Client: How does a small helical protein hold a surface where oily side chains sit among charges of both signs? This face of the target, the purine-binding chemotaxis protein CheW from Bacillota, poses that problem. The binder is a 66-residue minibinder. Everything we discuss, structures and binding outcomes alike, is predicted from computer models of the two proteins together, not measured.
The target chain: MSENQLVVFRLGGEEYGIDILVVKEIIRYRKTVKLPECPDFVEGIINYRDSIVPILDLNKRFKLGGKETGDSTRVIIVGIGGLNGRQVGFMVDEVEEVLRLDEACIEEPPETVASSMDRQFIRGVGKLEGRLIIILDIEKVLSETEKAHLQEISE
The starting binder: RRMKYIILEIFILKFDYYYEENGGGDEIDPEVFERLEKIFEKYEDSDDEEELFYEMQKLFNRIINQ

In silico complex, binder last:
């Protein structure tokens, strides 16, 4: 297929997207169990349907301004590491919509986007009727070391 | 309310992708679409977005494992 299917969400007033096929669940934000000696972007862990799921604050991961948690705050639980990968929750400001986006509408990130974020986090930038959607590569949002640590916590 | 429609759209697209990848080229099976709608209607007056997603995910997993 030449189309990309994205869940579109907001961080710090901007729109981001992730592949719909890696999304395992979307839940309301709820209080996490905090972990000592974790990076600032690790919000904590939750027990989700008998699984321990670490929750990452993407505003902090990407060093954005963001807003306080509220009724719109959601956690997008994704699978990292392929089909049987571990679950990780991404805390986001708001889930906006779901889009089909032709590959032709996806471009290399502009220098302004690439210089404000690590280019490795970004798979591309979708342009749609005056909107700019930063498409994330979820396998690269975390370093290999970070993935290993979170997997150990989740076990 | 808005979140529930987003969830429904997620599963419509997940099923569309599944049927296209499995050699059909056809749209979602009408019977499967009807089952999605029944799940959606079950939660029409509920704020339980998590349970709606979970039930739709169970349907999806059941269908793709046939």
């Amino acid at each position: 297929m030449s189309e990309n299917q994205l869940v579109v969400f907001r961080l710090g007033g901007e729109e981001y997207g992730i592949d719909i096929l890696v999304v395992k669940e979307i839940i309301r934000y709820r209080k996490t169990v905090k972990l000592p000696e974790c990076p600032d972007f690790v919000e904590g862990i939750i027990n989700y349907r008998d699984s321990i799921v670490p929750i990452l604050d993407l505003n902090k991961r990407f060093k954005l301004g963001g807003k306080e948690t509220g009724d719109s705050t959601r956690v997008i639980i994704v699978g990292i590491g392929g089909l049987n990968g571990r679950q990780v929750g991404f805390m986001v400001d708001e889930v906006e919509e779901v889009l089909r986006l032709d590959e032709a509408c996806i471009e290399e990130p502009p220098e302004t986007v690439a210089s404000s974020m690590d280019r490795q986090f970004i798979r591309g930038v979708g342009k749609l009727e005056g909107r700019l959607i930063i498409i994330l590569d979820i396998e690269k949002v975390l370093s290999e070391t970070e993935k290993a640590h979170l997997q150990e916590i989740s076990e | 309310r808005r979140m529930k429609y987003i969830i429904l759209e997620i599963f419509i697209l997940k099923f569309d992708y599944y049927y296209e990848e499995n050699g059909g080229g056809d749209e979602i099976d009408p019977e499967v679409f009807e089952r999605l709608e029944k799940i959606f209607e079950k939660y029409e007056d509920s704020d339980d977005e998590e349970e709606l997603f979970y039930e739709m995910q169970k349907l999806f997993n059941r269908i793709i494992n046939q």

Consultant: The site is mostly strand edges. One target stretch runs Val23, Lys24, Glu25, Ile26, Ile27, Arg28; another runs Val95, Glu96, Glu97, Val98, Arg100; Arg30, Arg49 and Arg74 lie close by. In the starting model, the binder's helix 1 lays Met3, Ile6, Ile10 and Leu13 along the oily parts of the second stretch and its surroundings. Helix 3 brings Glu49, Glu50 and Glu51 to the target's arginines, with Phe53 and Tyr54 beside them.

Client: The first step makes two replacements in helix 3: glutamate 50 to tyrosine and phenylalanine 53 to tryptophan. Glu50 rests on the target's Ile27 and Tyr48 and forms salt bridges with its Arg30 and Arg49. Phe53 covers target residues Val23 to Ile26. What happens?

Consultant: Predicted binding is reduced, so the running best remains the starting design. Tyr50 keeps only Arg49, through a hydrogen bond and packing, while Trp53 keeps its neighbours except Val23. A likely reason is that neutral tyrosine cannot replace glutamate's charge between two arginines, though the pair doesn't show which replacement costs more.

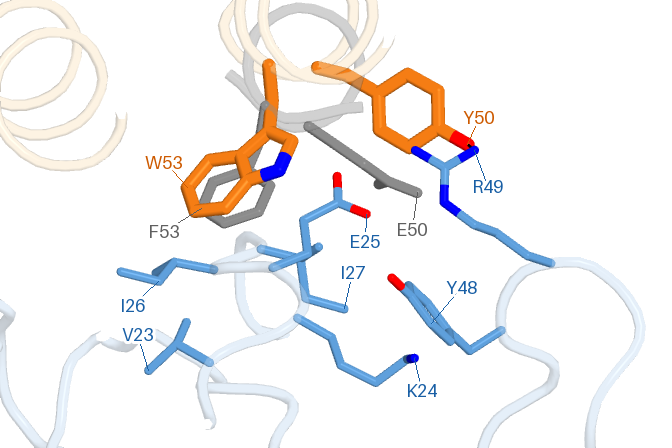
Glutamate 50 to tyrosine and phenylalanine 53 to tryptophan, with the old side chains in gray, the new ones in orange and target residues Val23 to Ile27, Tyr48 and Arg49 in blue. Each close-up shows one of several predicted models, with close polar atoms joined by dashes; the text follows the consensus of the predictions, so the two can differ.

Client: Next, on helix 1, lysine 14 to threonine. Lys14's side chain hydrogen-bonds to the backbone of the target's Val23. Does threonine serve as well?

Consultant: Here predicted binding is greatly reduced, and the running best stays put. The model no longer settles on a clear placement for the binder, so there are no new contacts to read. Threonine is shorter and uncharged, and probably cannot reach what lysine reached.

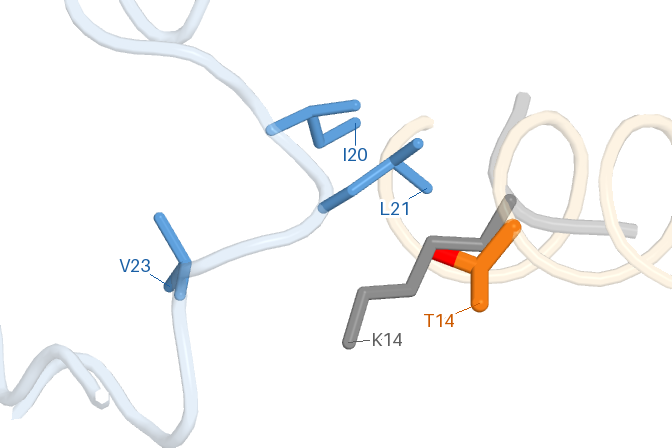
Lysine 14 to threonine, shown with the target's Ile20, Leu21 and Val23.

Client: The third step returns to helix 3 with glutamate 51 to glutamine and tyrosine 54 to threonine. Both old residues meet the target's Arg49, Glu51 by a salt bridge and Tyr54 by packing against it.

Consultant: Again there is a large drop in predicted binding and no clear placement; the running best is kept. Glutamine lacks the charge for a salt bridge, and threonine is much smaller than tyrosine, so the hold on Arg49 may be weakened twice over. The step cannot divide the loss between them.

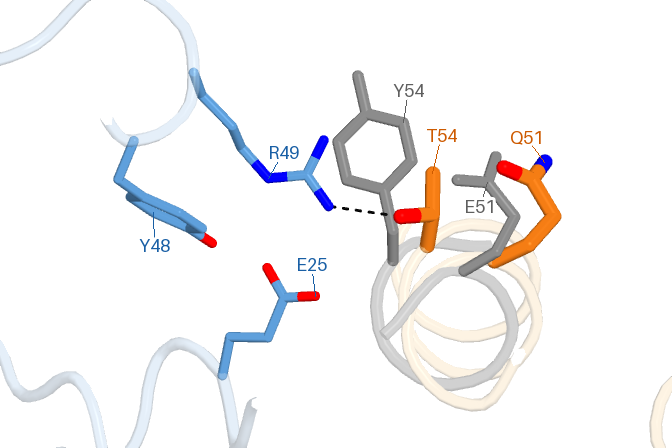
Glutamate 51 to glutamine and tyrosine 54 to threonine, shown with the target's Glu25, Tyr48 and Arg49.

Client: Then a single replacement at the start of helix 3: glutamate 49 to phenylalanine. Glu49 has salt bridges with the target's Arg28 and Arg74, which phenylalanine cannot make.

Consultant: Predicted binding is improved, and Phe49 enters the running best. The ring lies against the target's Ile26, Ile27, Arg28 and Arg74, and nearby Glu50 gains a hydrogen bond to the backbone of Arg28. The likely reason is that an aromatic side chain can use the isoleucines and still pack against the arginines.

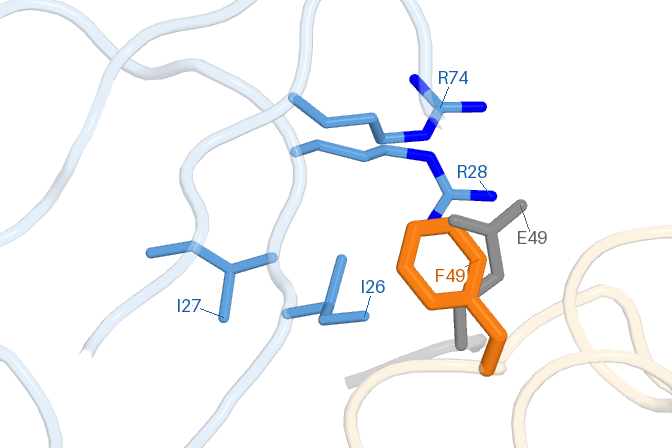
Glutamate 49 to phenylalanine, shown with the target's Ile26, Ile27, Arg28 and Arg74.

Client: With Phe49 in place, the next step pairs glutamate 20 to serine, late in helix 1, with glutamine 57 to glutamate in helix 3. Glu20 only grazes the target's Met1, and Gln57 has equally faint contact with its Val23 and Lys24.

Consultant: Predicted binding is about unchanged, so neither replacement is carried forward. Ser20 has no steady contact with the target, and Glu57 touches the same two residues as lightly as before. Probably these side chains had too little contact for the swaps to matter.

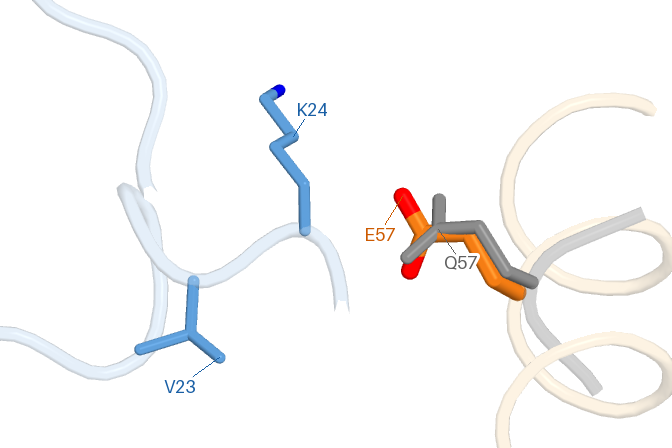
Glutamine 57 to glutamate, shown with the target's Val23 and Lys24.

Client: Now two aromatic positions in helix 3 change together: phenylalanine 49 to glutamine and phenylalanine 53 to tryptophan. Phe49 covers the target's Ile26, Ile27, Arg28 and Arg74; Phe53 still covers Val23 to Ile26.

Consultant: The prediction is greatly reduced binding, and the running best keeps both phenylalanines. Gln49 hydrogen-bonds to the backbone of Ile26 and packs on Arg28, but leaves Ile27 and Arg74. Trp53 holds all its old neighbours and adds a hydrogen bond to the backbone of Lys24. Elsewhere, binder residues Lys14, Glu50 and Glu51 lose polar contacts. Glutamine's polarity suits the oily patch poorly, I'd infer, but tryptophan may share the blame.

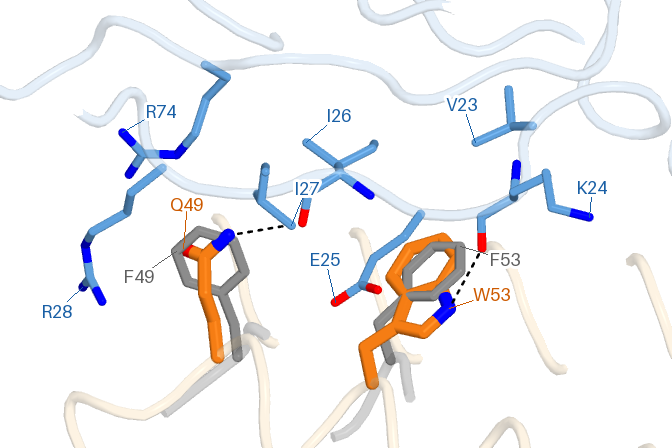
Phenylalanine 49 to glutamine and phenylalanine 53 to tryptophan, shown with the target's Val23 to Arg28 and Arg74.

Client: What about two conservative replacements, isoleucine 10 to leucine in helix 1 and glutamate 50 to aspartate in helix 3? Ile10 sits on the target's Val7 and Val98. Glu50 packs on Ile27, hydrogen-bonds to the backbone of Arg28 and bridges to Arg30.

Consultant: Predicted binding is greatly reduced, with no clear placement, and the running best does not move. Leucine is as oily as isoleucine, while aspartate keeps the charge on a shorter side chain. That shorter reach may be the trouble, but this pair alone can't settle it.

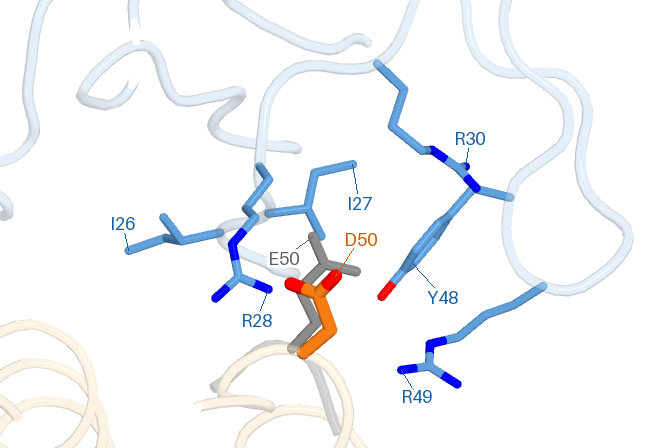
Glutamate 50 to aspartate, shown with the target's Ile26, Ile27, Arg28, Arg30, Tyr48 and Arg49.

Client: The following step takes phenylalanine 53 to serine, alone. That gives up a large ring lying over the target's Val23, Lys24, Glu25 and Ile26.

Consultant: Predicted binding is improved, and Ser53 joins the running best. Serine touches only Glu25 and hydrogen-bonds to the backbone of Ile26. Around it, though, the binder's Glu50 now packs on Arg28, Tyr54 on Glu25 and Gln57 on Lys24. Perhaps a small polar residue suits this partly charged stretch and leaves its neighbours room.

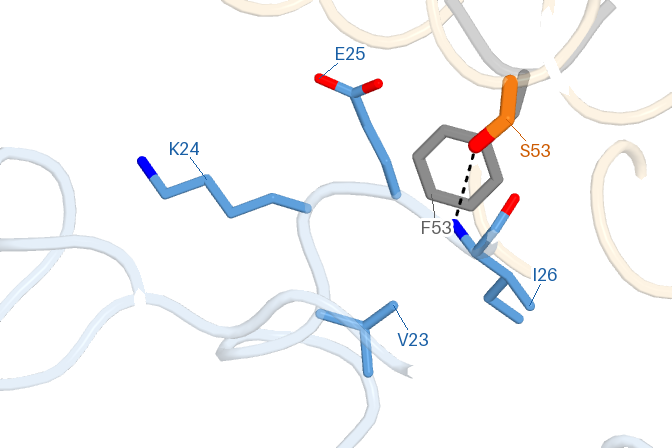
Phenylalanine 53 to serine, shown with the target's Val23, Lys24, Glu25 and Ile26.

Client: Next come tyrosine 17 to histidine in helix 1 and glutamine 57 to asparagine in helix 3. Tyr17 rests on the target's Leu21, and Gln57 now on its Lys24 and Glu25.

Consultant: The model gives improved predicted binding, and both replacements are carried forward. Yet His17 and Asn57 touch exactly what their predecessors touched. The one new contact is distant, a salt bridge from the binder's Glu9 to the target's Arg100. The contacts don't clearly explain the gain, nor say which replacement brings it.

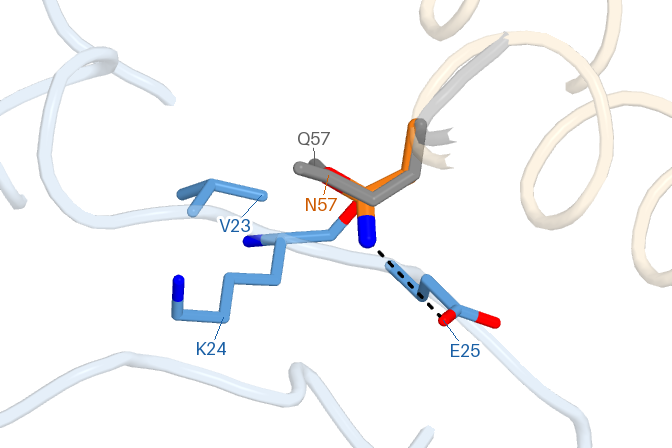
Glutamine 57 to asparagine, shown with the target's Val23, Lys24 and Glu25.

Client: Isoleucine 10 to leucine comes back, this time by itself. Ile10 is still against the target's Val7 and Val98.

Consultant: Predicted binding is roughly unchanged, so the running best keeps isoleucine. Leu10 shifts to the target's Ile20, Lys14 gains a hydrogen bond to that residue's backbone, and the Glu9 salt bridge disappears. One oily side chain of similar size seems to stand in for another. That makes aspartate 50 the likelier culprit in the earlier pair, although the background has changed since.

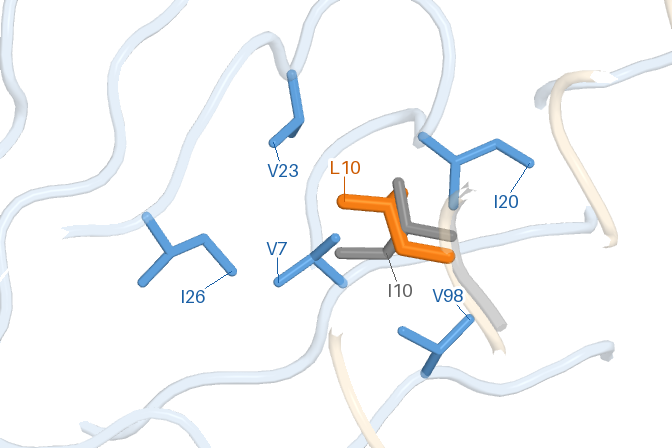
Isoleucine 10 to leucine, shown with the target's Val7, Ile20, Val23, Ile26 and Val98.

Client: Then leucine 13 to methionine in helix 1, together with glutamate 50 to threonine in helix 3. Leu13 packs on the target's Gln5, Ile20 and Arg100. Glu50 has Ile27, Arg28 and the salt bridge to Arg30.

Consultant: Predicted binding is greatly reduced; the running best stands. The binder adopts a different placement, with Met13 near the target's Ile26, Ile27, Arg28 and Arg74 and Thr50 against Leu99 and Arg100. Threonine has no charge to offer Arg30, which may help unseat the original arrangement, but methionine changed too.

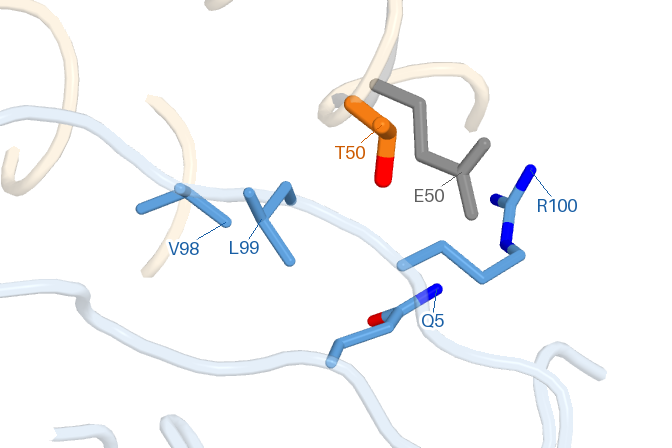
Glutamate 50 to threonine, with the old binder laid onto the new placement and the target's Gln5, Val98, Leu99 and Arg100 drawn.

Client: Glutamate 21 to lysine, near the end of helix 1, reverses a charge. Glu21 has no steady contact with the target. Does the reversal register?

Consultant: No, predicted binding is about unchanged, and glutamate stays in the running best. Lys21 finds no steady contact either, so the new charge probably has no close partner to help or hurt.

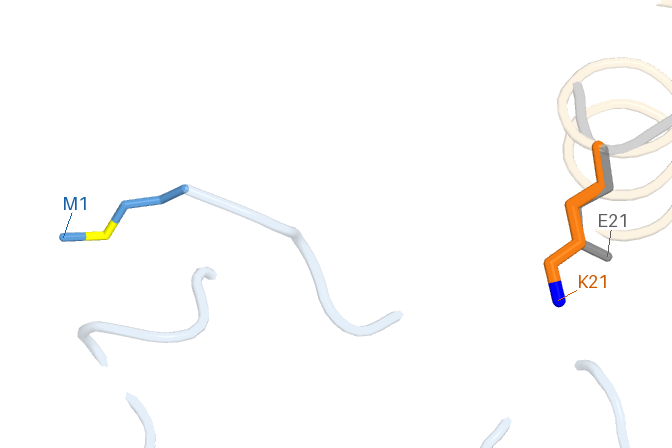
Glutamate 21 to lysine, shown with the target's Met1.

Client: Another charge reversal in helix 1, glutamate 9 to lysine, is at the interface itself. Glu9 packs on the target's Val98 and bridges to its Arg100.

Consultant: Even so, predicted binding hardly changes, and the running best keeps Glu9. Lys9 still rests on Val98, but the salt bridge is gone and Leu13 loses its packing on Arg100. The bridge also vanished with leucine 10 at no clear cost, so it seems to add little to the prediction.

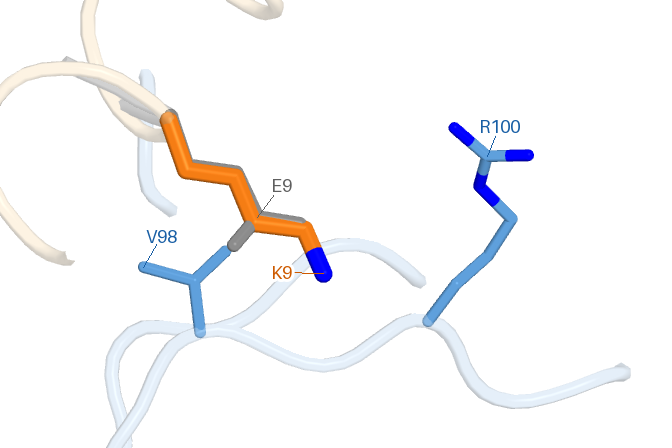
Glutamate 9 to lysine, shown with the target's Val98 and Arg100.

Client: Next, methionine 3 to isoleucine, early in helix 1, is paired with glutamate 50 to threonine. Met3 lies on the target's Ile26 and Val95; Glu50 has the same contacts as before.

Consultant: That brings another large reduction in predicted binding, and the running best is kept. The placement changes again: Ile3 meets the target's Ile20, while Thr50 packs on Leu99 and hydrogen-bonds to the backbone of Arg100. Losing the charge at 50 is a plausible common factor with the methionine 13 step, though threonine is never tried alone.

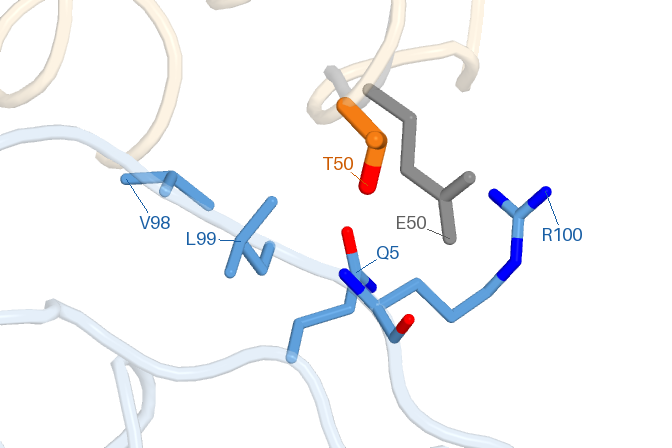
Glutamate 50 to threonine in the step with methionine 3 to isoleucine, with the old binder laid onto the new placement and the target's Gln5, Val98, Leu99 and Arg100 drawn.

Client: Phenylalanine 49 to glutamine now appears without a partner. Phe49 covers the target's Ile26, Ile27, Arg28 and Arg74.

Consultant: Predicted binding is greatly reduced, and Phe49 remains in the running best. Gln49 gains hydrogen bonds to the backbone of Ile26 and to Arg74, but its packing shrinks to Arg74 alone, and Glu50 loses its contacts with Arg28. So glutamine here is costly by itself, probably because polar contacts don't replace the ring's oily surface.

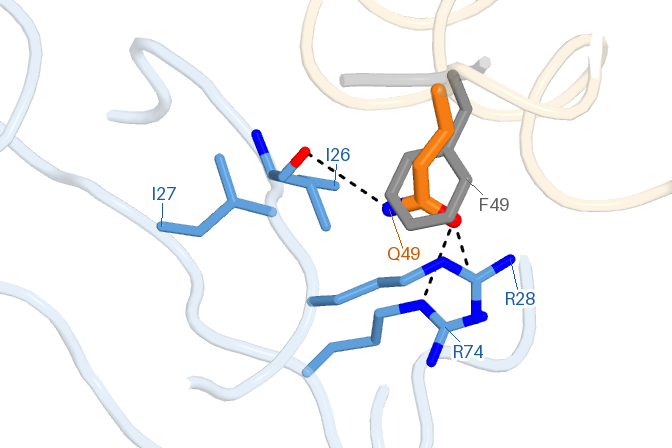
Phenylalanine 49 to glutamine, shown with the target's Ile26, Ile27, Arg28 and Arg74.

Client: Glutamate 20 to arginine is another charge reversal late in helix 1. In the running best, Glu20 has no steady contact with the target.

Consultant: Predicted binding is essentially unchanged, and glutamate is retained. Arg20 makes no steady contact either, which fits the result for serine: this position seems to lie outside the working interface.

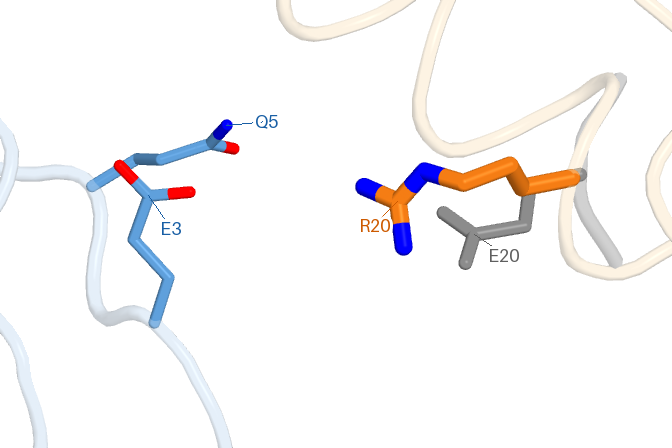
Glutamate 20 to arginine, shown with the target's Glu3 and Gln5.

Client: And histidine 17 to leucine, in helix 1? His17 packs on the target's Leu21, so an oily side chain might seem natural there.

Consultant: It leaves predicted binding about unchanged, so histidine stays. Leu17 keeps Leu21 and adds Gln5, while Ile10 also reaches Ile20. The extra contacts don't translate into a predicted gain; this spot appears tolerant of either side chain.

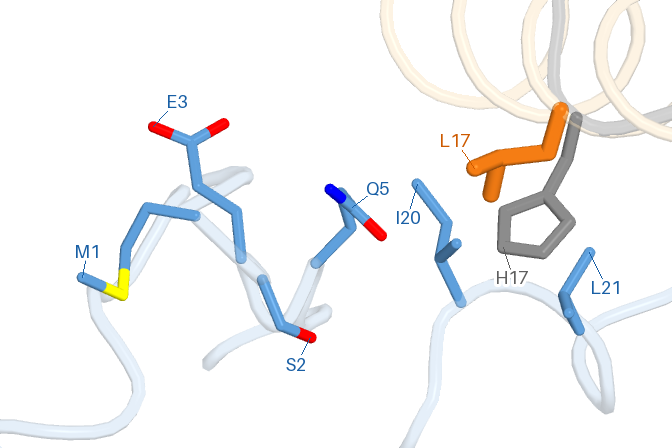
Histidine 17 to leucine, shown with the target's Met1, Ser2, Glu3, Gln5, Ile20 and Leu21.

Client: Where does that leave the design?

Consultant: The overall best carries four replacements: tyrosine 17 to histidine, glutamate 49 to phenylalanine, phenylalanine 53 to serine and glutamine 57 to asparagine. Its predicted binding is greatly improved over the start, and its modelled interface is confident.
The final binder: RRMKYIILEIFILKFDHYYEENGGGDEIDPEVFERLEKIFEKYEDSDDFEELSYEMNKLFNRIINQ

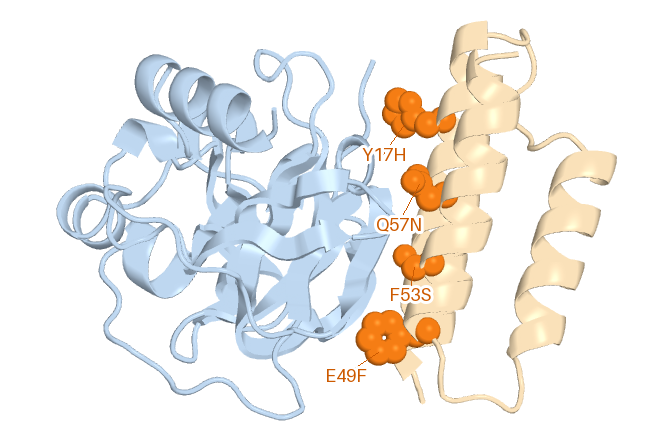
The whole final complex, with the target in pale blue, the binder in pale orange and the side chains that differ from the start as orange spheres.

Client: So what does this target want from a binder?

Consultant: The predictions favor an aromatic side chain at binder position 49, against the target's Ile26, Ile27, Arg28 and Arg74. Phenylalanine does better there than glutamate, and glutamine is costly even alone. At 53 they favor small, polar serine over phenylalanine beside Glu25 and Ile26; tryptophan appears only in losing pairs.

Position 50 most likely needs glutamate's charge and length for Arg28 and Arg30. Tyrosine, aspartate and threonine all accompany losses, but always with a second replacement. Lysine at 14, reaching the backbone of Val23, looks important, since threonine alone is very costly. Glu51 and Tyr54 are worth keeping for Arg49, although they were only tested together.

Along helix 1, position 10 wants an oily side chain, and isoleucine or leucine will do. Met3 and Leu13 also cover oily surface, but their own importance remains unsettled. Position 17 accepts histidine or leucine, and 9, 20 and 21 tolerate a change of charge. Position 57 touches Lys24 and Glu25, and asparagine's share in the gain there is unresolved.

Above all, avoid giving up the ring at 49 for a polar side chain, or shortening lysine 14. And don't judge a replacement by its number of contacts: serine 53 touches less than phenylalanine did, yet its predicted binding is better.